# Mutants of a designed minibinder against dihydrofolate reductase

The target is dihydrofolate reductase, and the binder is a 65-residue minibinder.

Target sequence: MITFVWAEDENGLIGSKGNLPWHLPADMQFFKKVTLTGDVVMGRKTLESIPNPPLKNRKNIVLTSKHDLDFKEGVICHSKKEIMEEVKHSKKPLHVIGGVSLFKLFIDDVDMLYRTVIHDSFEGETYMPEIDYSEFELIEEEEGTVDVKNKYPHTFQIFKRK

Starting binder sequence: MRFWPFKREEFERLVELFLEDREEFKKLFTELYLKYYAGNGQKFTDEEVQAAYEFAVEQLRDYLK

Folding the sequences together gives this model.
Amino acid sequence: MITFVWAEDENGLIGSKGNLPWHLPADMQFFKKVTLTGDVVMGRKTLESIPNPPLKNRKNIVLTSKHDLDFKEGVICHSKKEIMEEVKHSKKPLHVIGGVSLFKLFIDDVDMLYRTVIHDSFEGETYMPEIDYSEFELIEEEEGTVDVKNKYPHTFQIFKRK
Amino acid sequence: MRFWPFKREEFERLVELFLEDREEFKKLFTELYLKYYAGNGQKFTDEEVQAAYEFAVEQLRDYLK
């Protein structure tokens, strides 16, 4: 099973200068809860944006064209084929956590979408690739609680491929 | 975040101060938080910054277990 796990603003923005432009602890907790159920796969730039790699208690798979990347705490792959070989005997989900190139690489294979929508607009340059939502069914939706800790209105959504 | 926006050297300094000097940890965390989030035109109350600080303390305790 392949999943996407991401957060976007109301315009589909997923990043600004390598980081999310918002602080939202509830989304950080949702991400951890979902991704702890399986393995994670990410691009090199996403790995570089993590201040304290690896993501603990999860197998970290990094896709890169570089053959000199040193990441001993995880698994380096150079193609989609290598990623699929790495998890071929796994009973766990494979969570695609970004960036854009990783989402594009798996868009035709993804079974489940874990989307957080932040109901606000932020400035940035990196956007989620277009998803044909007619191919997916919304199976769960939860409005997040807004307070001093979680200042932005937000909704957690789970979609399943039809 | 899915992750804090801090650079790895900034995070390492935060961990060091968290263990050695909590007053300096709070000062540095507040500086970095505002550097990365207020620069995008966002504004924060003292209460919001305090809540982010408390969340960071929680996260670091879990990280250092």

Every structure and every binding outcome described below was computed, not measured in an experiment.

Mutant 1. Variant E48D, D62E: predicted to be strongly destabilizing for binding. Both mutations sat in the binder's third helix. In the starting design, Glu48 packed against target Val148 and Lys151 and formed a salt bridge with Lys151, while Asp62 only grazed target Lys56. The mutant gave no dependable modelled placement, so its new contacts could not be read. Aspartate keeps the negative charge but is shorter than glutamate, so it may have reached Lys151 less well. D62E changed at the same time, so the blame cannot be assigned. The starting design remained the working design.

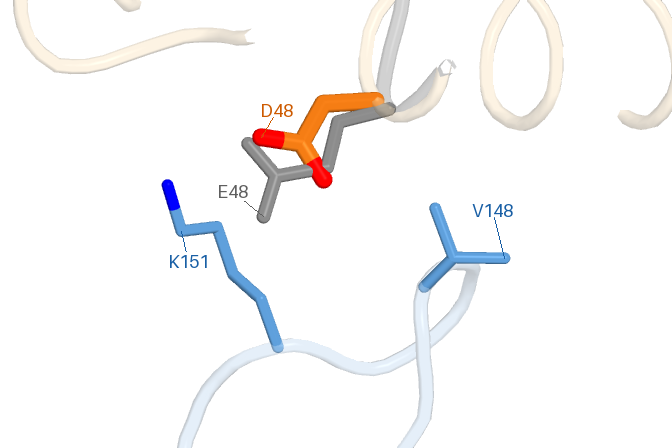
Close-up of E48D laid onto the earlier design's pose, with the old side chain in gray, the new one in orange, and target residues Val148 and Lys151 in blue. Throughout, dashed lines are the polar contacts of just the one model drawn; the discussion ignores those that don't recur across predictions.

Mutant 2. Upon F3L, R8A and K65L, the complex with the target was predicted to form far less readily. Phe3, in the binder's N-terminal loop, had packed against target Phe31, Ile50 and Leu55. Arg8, in the first helix, had used its side chain to hydrogen-bond the backbone of target Leu47 and Ile50, and it also lay against Pro51 and Pro53. Lys65, at the C-terminus, made only slight contact with Lys56. No trustworthy pose emerged. Alanine cannot make arginine's side-chain hydrogen bonds, which may have contributed, but the three mutations were not separated. The working design was unchanged.

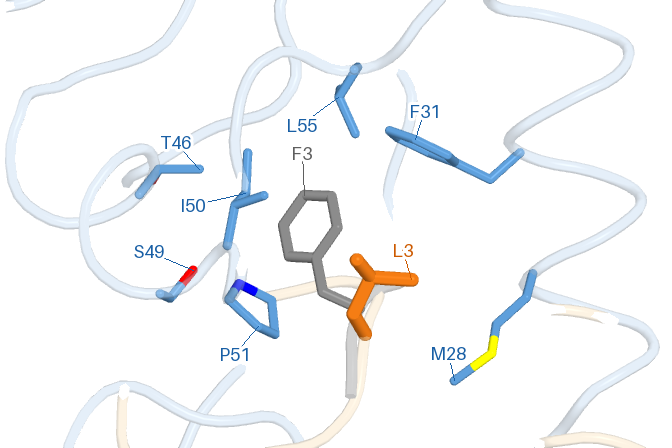
Close-up of F3L with target residues Met28, Phe31, Thr46, Ser49, Ile50, Pro51 and Leu55.

Mutant 3. P5T with F11N appeared, by prediction, to impair binding to the target severely. Pro5, in the N-terminal loop, had rested on target Asn19, and Phe11, in the first helix, had covered Pro51 and Asn52. The model could not place the mutant reliably. Asparagine is smaller and more polar than phenylalanine, so it probably covered Pro51 less well, though P5T may also have mattered. Neither mutation was kept.

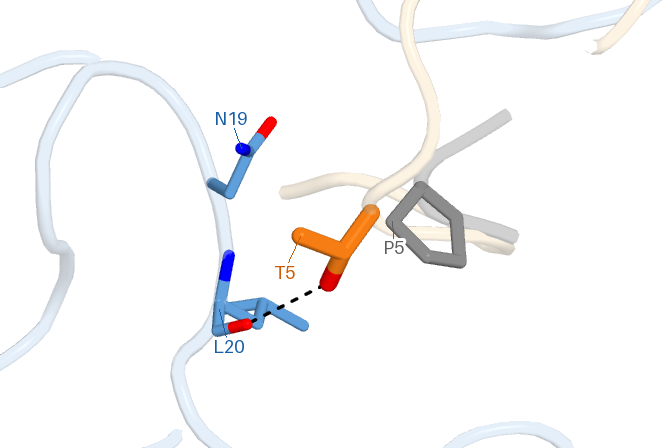
Close-up of P5T with target residues Asn19 and Leu20.

Mutant 4. If this binder was edited by Y33N alone, it was predicted to bind the target far less strongly. Tyr33, in the second helix, had packed its ring against target His23. With asparagine there, the computed complex lost any clear arrangement. As this was the only mutation, the loss belongs to it. A likely reason is that asparagine has no aromatic ring to set against the histidine. Tyr33 stayed in the working design.

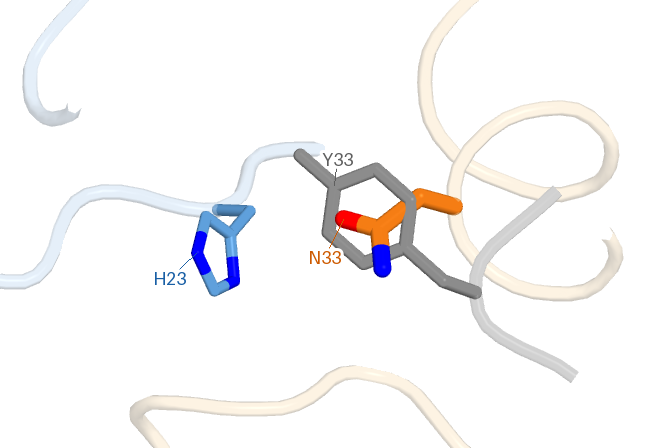
Close-up of Y33N with target residue His23.

Mutant 5. Variant Y33L, F55W: predicted to be strongly destabilizing for binding. Tyr33 was still the residue against target His23. Phe55, in the third helix, filled a broader patch made by His23, Pro25, Met28 and Lys149. No pose could be relied on afterwards. Leucine is greasy but not aromatic, and tryptophan is aromatic but bulkier than phenylalanine, so either could have disturbed the fit around His23. The pair does not show which did. The working design carried on as before.

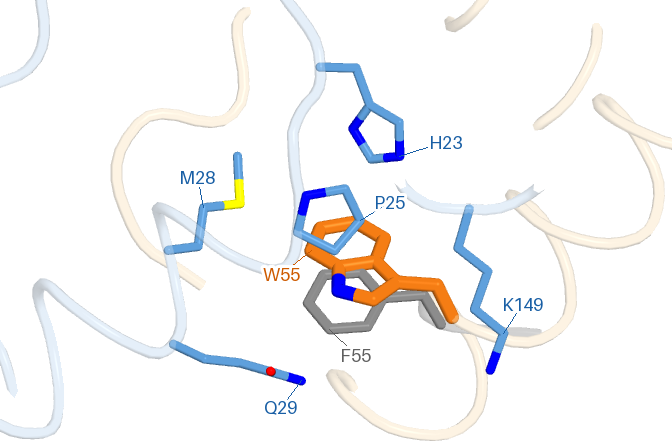
Close-up of F55W with target residues His23, Pro25, Met28, Gln29 and Lys149.

Mutant 6. Upon M1E, F11L and Y63R, the complex was predicted to form far less readily. Met1 had shared a backbone-to-backbone hydrogen bond with target Trp22 and packed on Met28. Phe11 had covered Pro51 and Asn52. Tyr63, in the third helix, had lain against Asn52 and Lys56, with its backbone hydrogen-bonded to Lys56. The replacements had no readable contacts, because the placement was uncertain. Arginine at 63 would put a positive charge near target Lys56, which may have been unfavorable, but no single mutation can be blamed. All three were dropped.

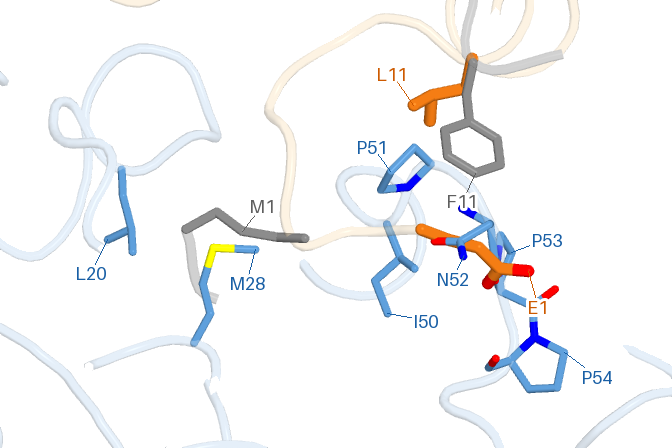
Close-up of M1E and F11L laid onto the earlier design's pose, with target residues Leu20, Met28, Ile50, Pro51, Asn52, Pro53 and Pro54.

Mutant 7. F3Y, R8K and Y63F together appeared, by prediction, to impair binding to the target. Here the model did give a pose, but a shifted one. Tyr3 left Phe31, Ile50 and Leu55 for His23, Met28 and Pro51, adding a hydrogen bond to His23 and a backbone hydrogen bond to Asn19. Lys8 and Phe63 held no steady contact with the target, and neighboring Arg2 lost its contacts with Val5 and Trp6. The new hydrogen bonds evidently did not make up for the losses. Which mutation moved the binder is unknown, and the working design stood.

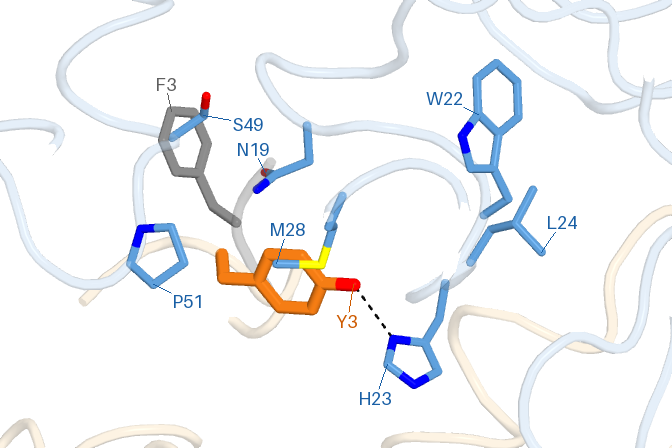
Close-up of F3Y, with the old binder laid onto the new pose, and target residues Asn19, Trp22, His23, Leu24, Met28, Ser49 and Pro51.

Mutant 8. If this binder was edited by F3L and R8L, it was predicted to bind the target far less strongly. The same two positions were involved: Phe3 against Phe31, Ile50 and Leu55, and Arg8 hydrogen-bonded to the backbone of Leu47 and Ile50. Once more there was no firm pose to inspect. Leucine is about as long as arginine's greasy portion but has no polar group, so the hydrogen bonds at position 8 would be lost. F3L again came with a change at 8, so its own effect stayed hidden. Phe3 and Arg8 were retained.

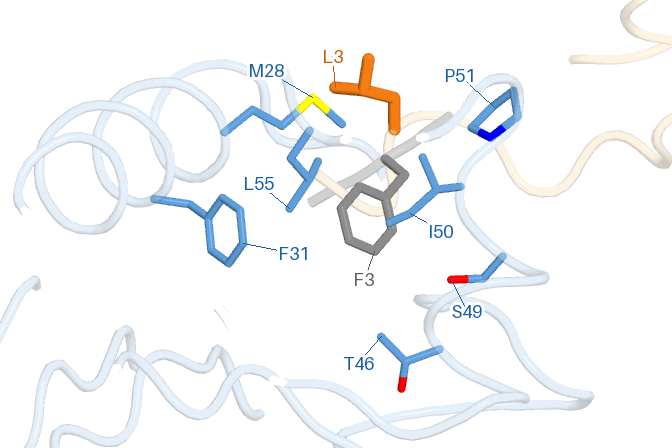
Close-up of F3L with target residues Met28, Phe31, Thr46, Ser49, Ile50, Pro51 and Leu55.

Mutant 9. Variant F11N, E58D, D62P: predicted to be strongly destabilizing for binding. Phe11 was the main contact of the three, lying on target Pro51 and Asn52. Glu58 had no steady contact with the target, and Asp62 merely brushed Lys56. The resulting complex could not be placed with confidence. Proline tends to disrupt helices, so D62P may have harmed the third helix itself, while F11N removed an aromatic side chain from the interface. Either is a plausible cause. The working design was not altered.

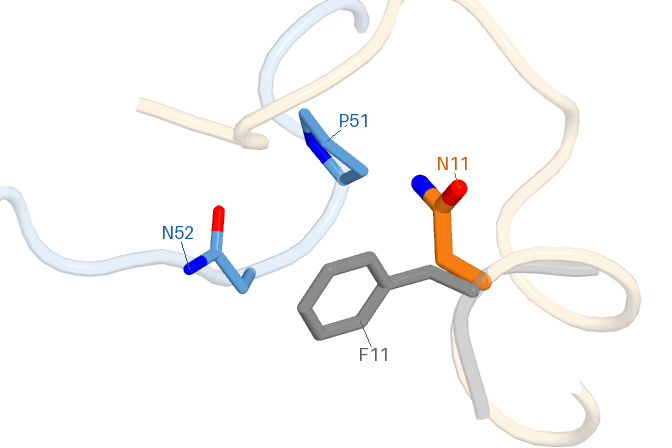
Close-up of F11N laid onto the earlier design's pose, with target residues Pro51 and Asn52.

Mutant 10. Upon P5N and Y33F, the complex with the target was predicted to form more readily. Asn5 kept proline's contact with target Asn19 and added a side-chain hydrogen bond to the backbone of Leu20. Phe33 still packed on His23, as tyrosine had. Nearby, Trp4 gained contact with Met28 and Phe55 with Gln29, while Tyr37 let go of Pro21. The added hydrogen bond is a reasonable explanation, but the two mutations were never tested apart. Both were carried forward, giving a new working design.

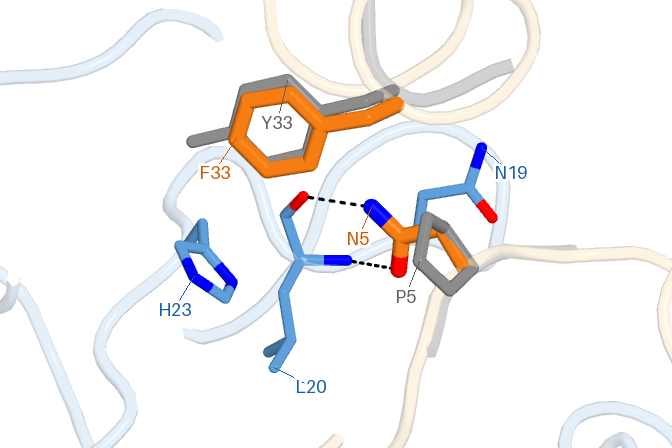
Close-up of P5N and Y33F with target residues Asn19, Leu20 and His23.

Mutant 11. F6Y with E47V appeared, by prediction, to impair binding to the target. Residue 6, in the N-terminal loop, made only marginal contact with target Pro51 both before and after. In the third helix, Val47 packed on Val148, which Glu47 had scarcely met. Elsewhere, Trp4 lost His23 and Phe55 lost Lys149. One greasy contact was thus gained while two others disappeared, which may account for the result, although the source of those losses is unclear. The mutations were set aside.

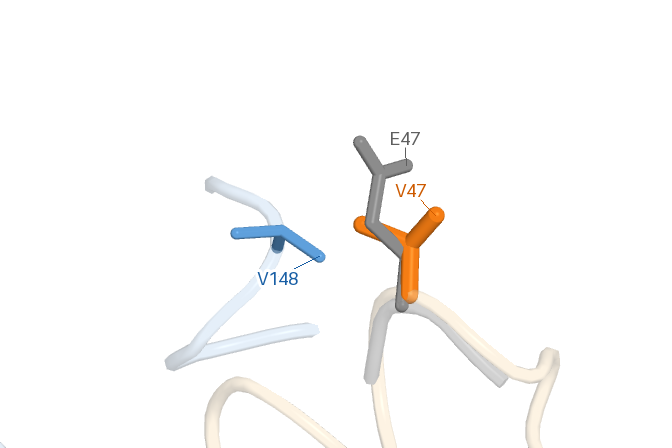
Close-up of E47V with target residue Val148.

Mutant 12. If this binder was edited by F11P, Y37E and F55M, it was predicted to bind the target far less strongly. Phe11 had covered Pro51 and Asn52; Tyr37, in the second helix, had packed on Trp22 and His23; and Phe55 had spanned His23, Pro25, Met28, Gln29 and Lys149. The model offered no reliable pose. Three aromatic side chains were removed at once, which probably cost much of the packing, but their shares cannot be separated. The working design kept all three.

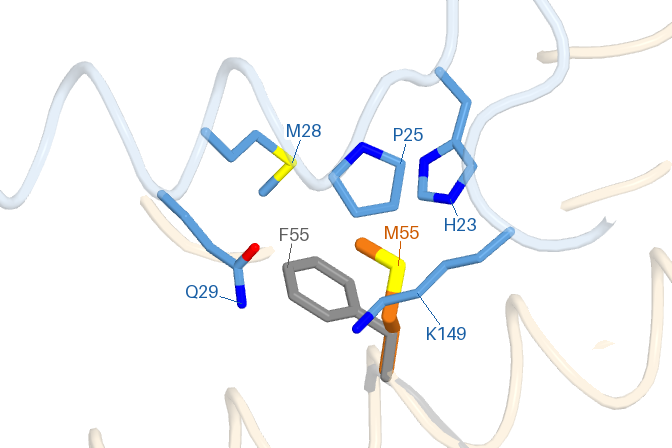
Close-up of F55M laid onto the earlier design's pose, with target residues His23, Pro25, Met28, Gln29 and Lys149.

Mutant 13. Variant F33I: predicted to be destabilizing for binding. This single mutation left residue 33 in contact with target His23. Asn40, in a loop, gained contact with Glu123, and Phe3 lost Leu55. Since contact with His23 survived, its quality may matter: isoleucine is greasy but lacks the flat ring of phenylalanine. Phe33 remained.

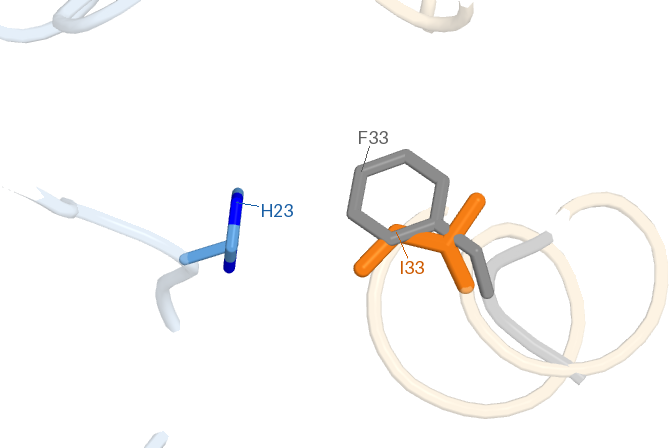
Close-up of F33I with target residue His23.

Mutant 14. Upon R2H, the complex with the target was predicted to form more readily. Arg2, in the N-terminal loop, had made a salt bridge with target Asp27, hydrogen bonds to Thr116 and the backbone of Trp6, and packing contacts with Val5, Trp6, Ala7, Asp27 and Phe31. His2 kept a hydrogen bond to Asp27 and packing on Trp6, Ala7 and Phe31. It therefore made fewer contacts, and the contacts do not explain the gain. The mutation was made alone, so the credit is its own, and it joined the working design.

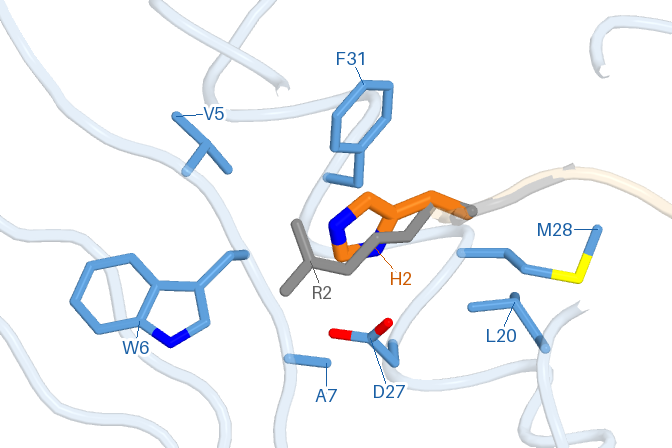
Close-up of R2H with target residues Val5, Trp6, Ala7, Leu20, Asp27, Met28 and Phe31.

Mutant 15. L19K, A56L and Q59E together appeared, by prediction, to improve binding to the target. Residue 19, in the first helix, and residue 56, in the third, had no steady target contact before or after. Residue 59, also in the third helix, only skimmed Met28 in both versions. Phe55 lost His23 and Tyr63 lost Asn52, so the interface offers no reason for the gain. An effect on the binder's own fold is possible but was not shown. All three mutations entered the working design as a group.

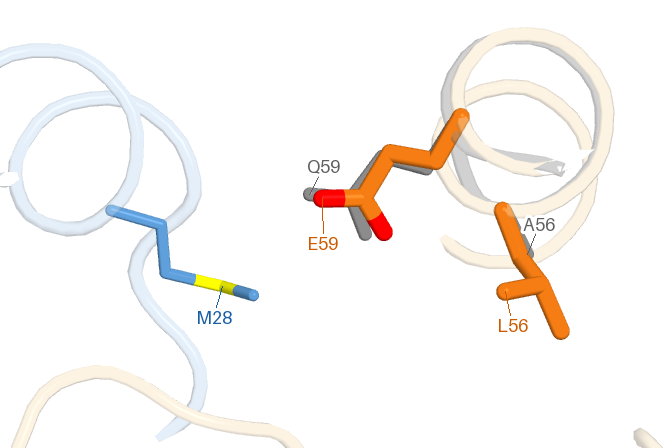
Close-up of Q59E and A56L with target residue Met28.

Mutant 16. If this binder was edited by M1H, it was predicted to bind the target about as strongly. Met1 had by now packed on target Asn19, Leu20 and Ser49. His1 kept only Leu20 among these, but its side chain hydrogen-bonded the backbone of Gly18, and Phe3 gained Pro51. Lost packing and new polar contact may roughly have balanced. With no clear advantage, M1H was not adopted.

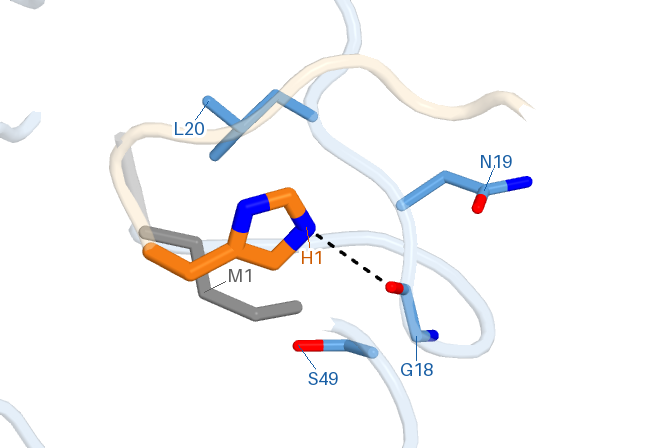
Close-up of M1H with target residues Gly18, Asn19, Leu20 and Ser49.

Mutant 17. Variant F6Y, E48R: predicted to be strongly destabilizing for binding. Tyr6 packed on Pro51, more firmly than Phe6 had. Arg48 lost Val148 and the salt bridge with Lys151, and instead hydrogen-bonded the backbone of His23. The binder shifted, and His2 lost Trp6, Phe31 and its hydrogen bond to Asp27. Arginine and Lys151 are both positively charged, so repulsion probably contributed, though F6Y was present too. The working design was left as it stood.

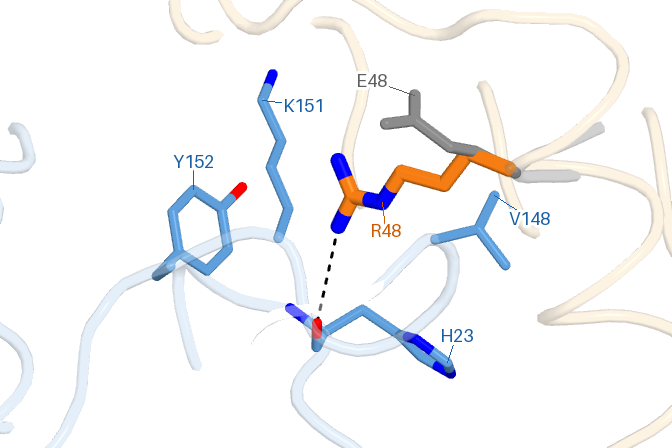
Close-up of E48R with target residues His23, Val148, Lys151 and Tyr152.

The overall best was therefore the working design after mutant 15: the starting binder with R2H, P5N, L19K, Y33F, A56L and Q59E. It was predicted to bind far more strongly than the start.

Final binder sequence: MHFWNFKREEFERLVELFKEDREEFKKLFTELFLKYYAGNGQKFTDEEVQAAYEFLVEELRDYLK

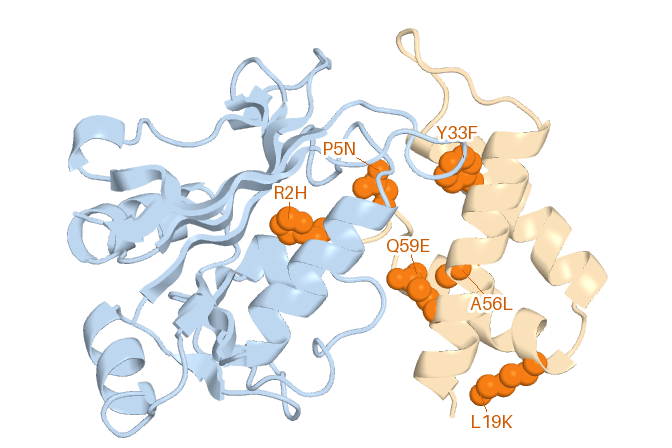
The whole final complex, with the target in pale blue, the binder in pale orange, and the side chains that differ from the start as orange spheres.

What this target wants from a binder, as far as the predictions show, is an aromatic side chain at position 33 to meet target His23. Phenylalanine is favored there over isoleucine, and asparagine did badly in place of tyrosine. Position 2 favors histidine over arginine, with a hydrogen bond to Asp27 retained. Position 5 seems to suit asparagine, which can reach the backbone of Leu20, although that gain came together with Y33F.

Other lessons are less certain, because the mutations were grouped. The predictions favor keeping phenylalanine at 3, 11 and 55 against the target's greasy surfaces, arginine at 8 for the backbone of Leu47 and Ile50, and glutamate at 48 opposite Lys151. Every mutant that changed one of these was predicted to do worse. It seems wise to avoid small or polar replacements at 11, loss of the side-chain hydrogen bonds at 8, and a positive charge at 48. Position 1 looks more tolerant, since histidine did about as well as methionine. Finally, L19K, A56L and Q59E are a reminder that mutations with little or no target contact can accompany a predicted gain that the interface does not explain.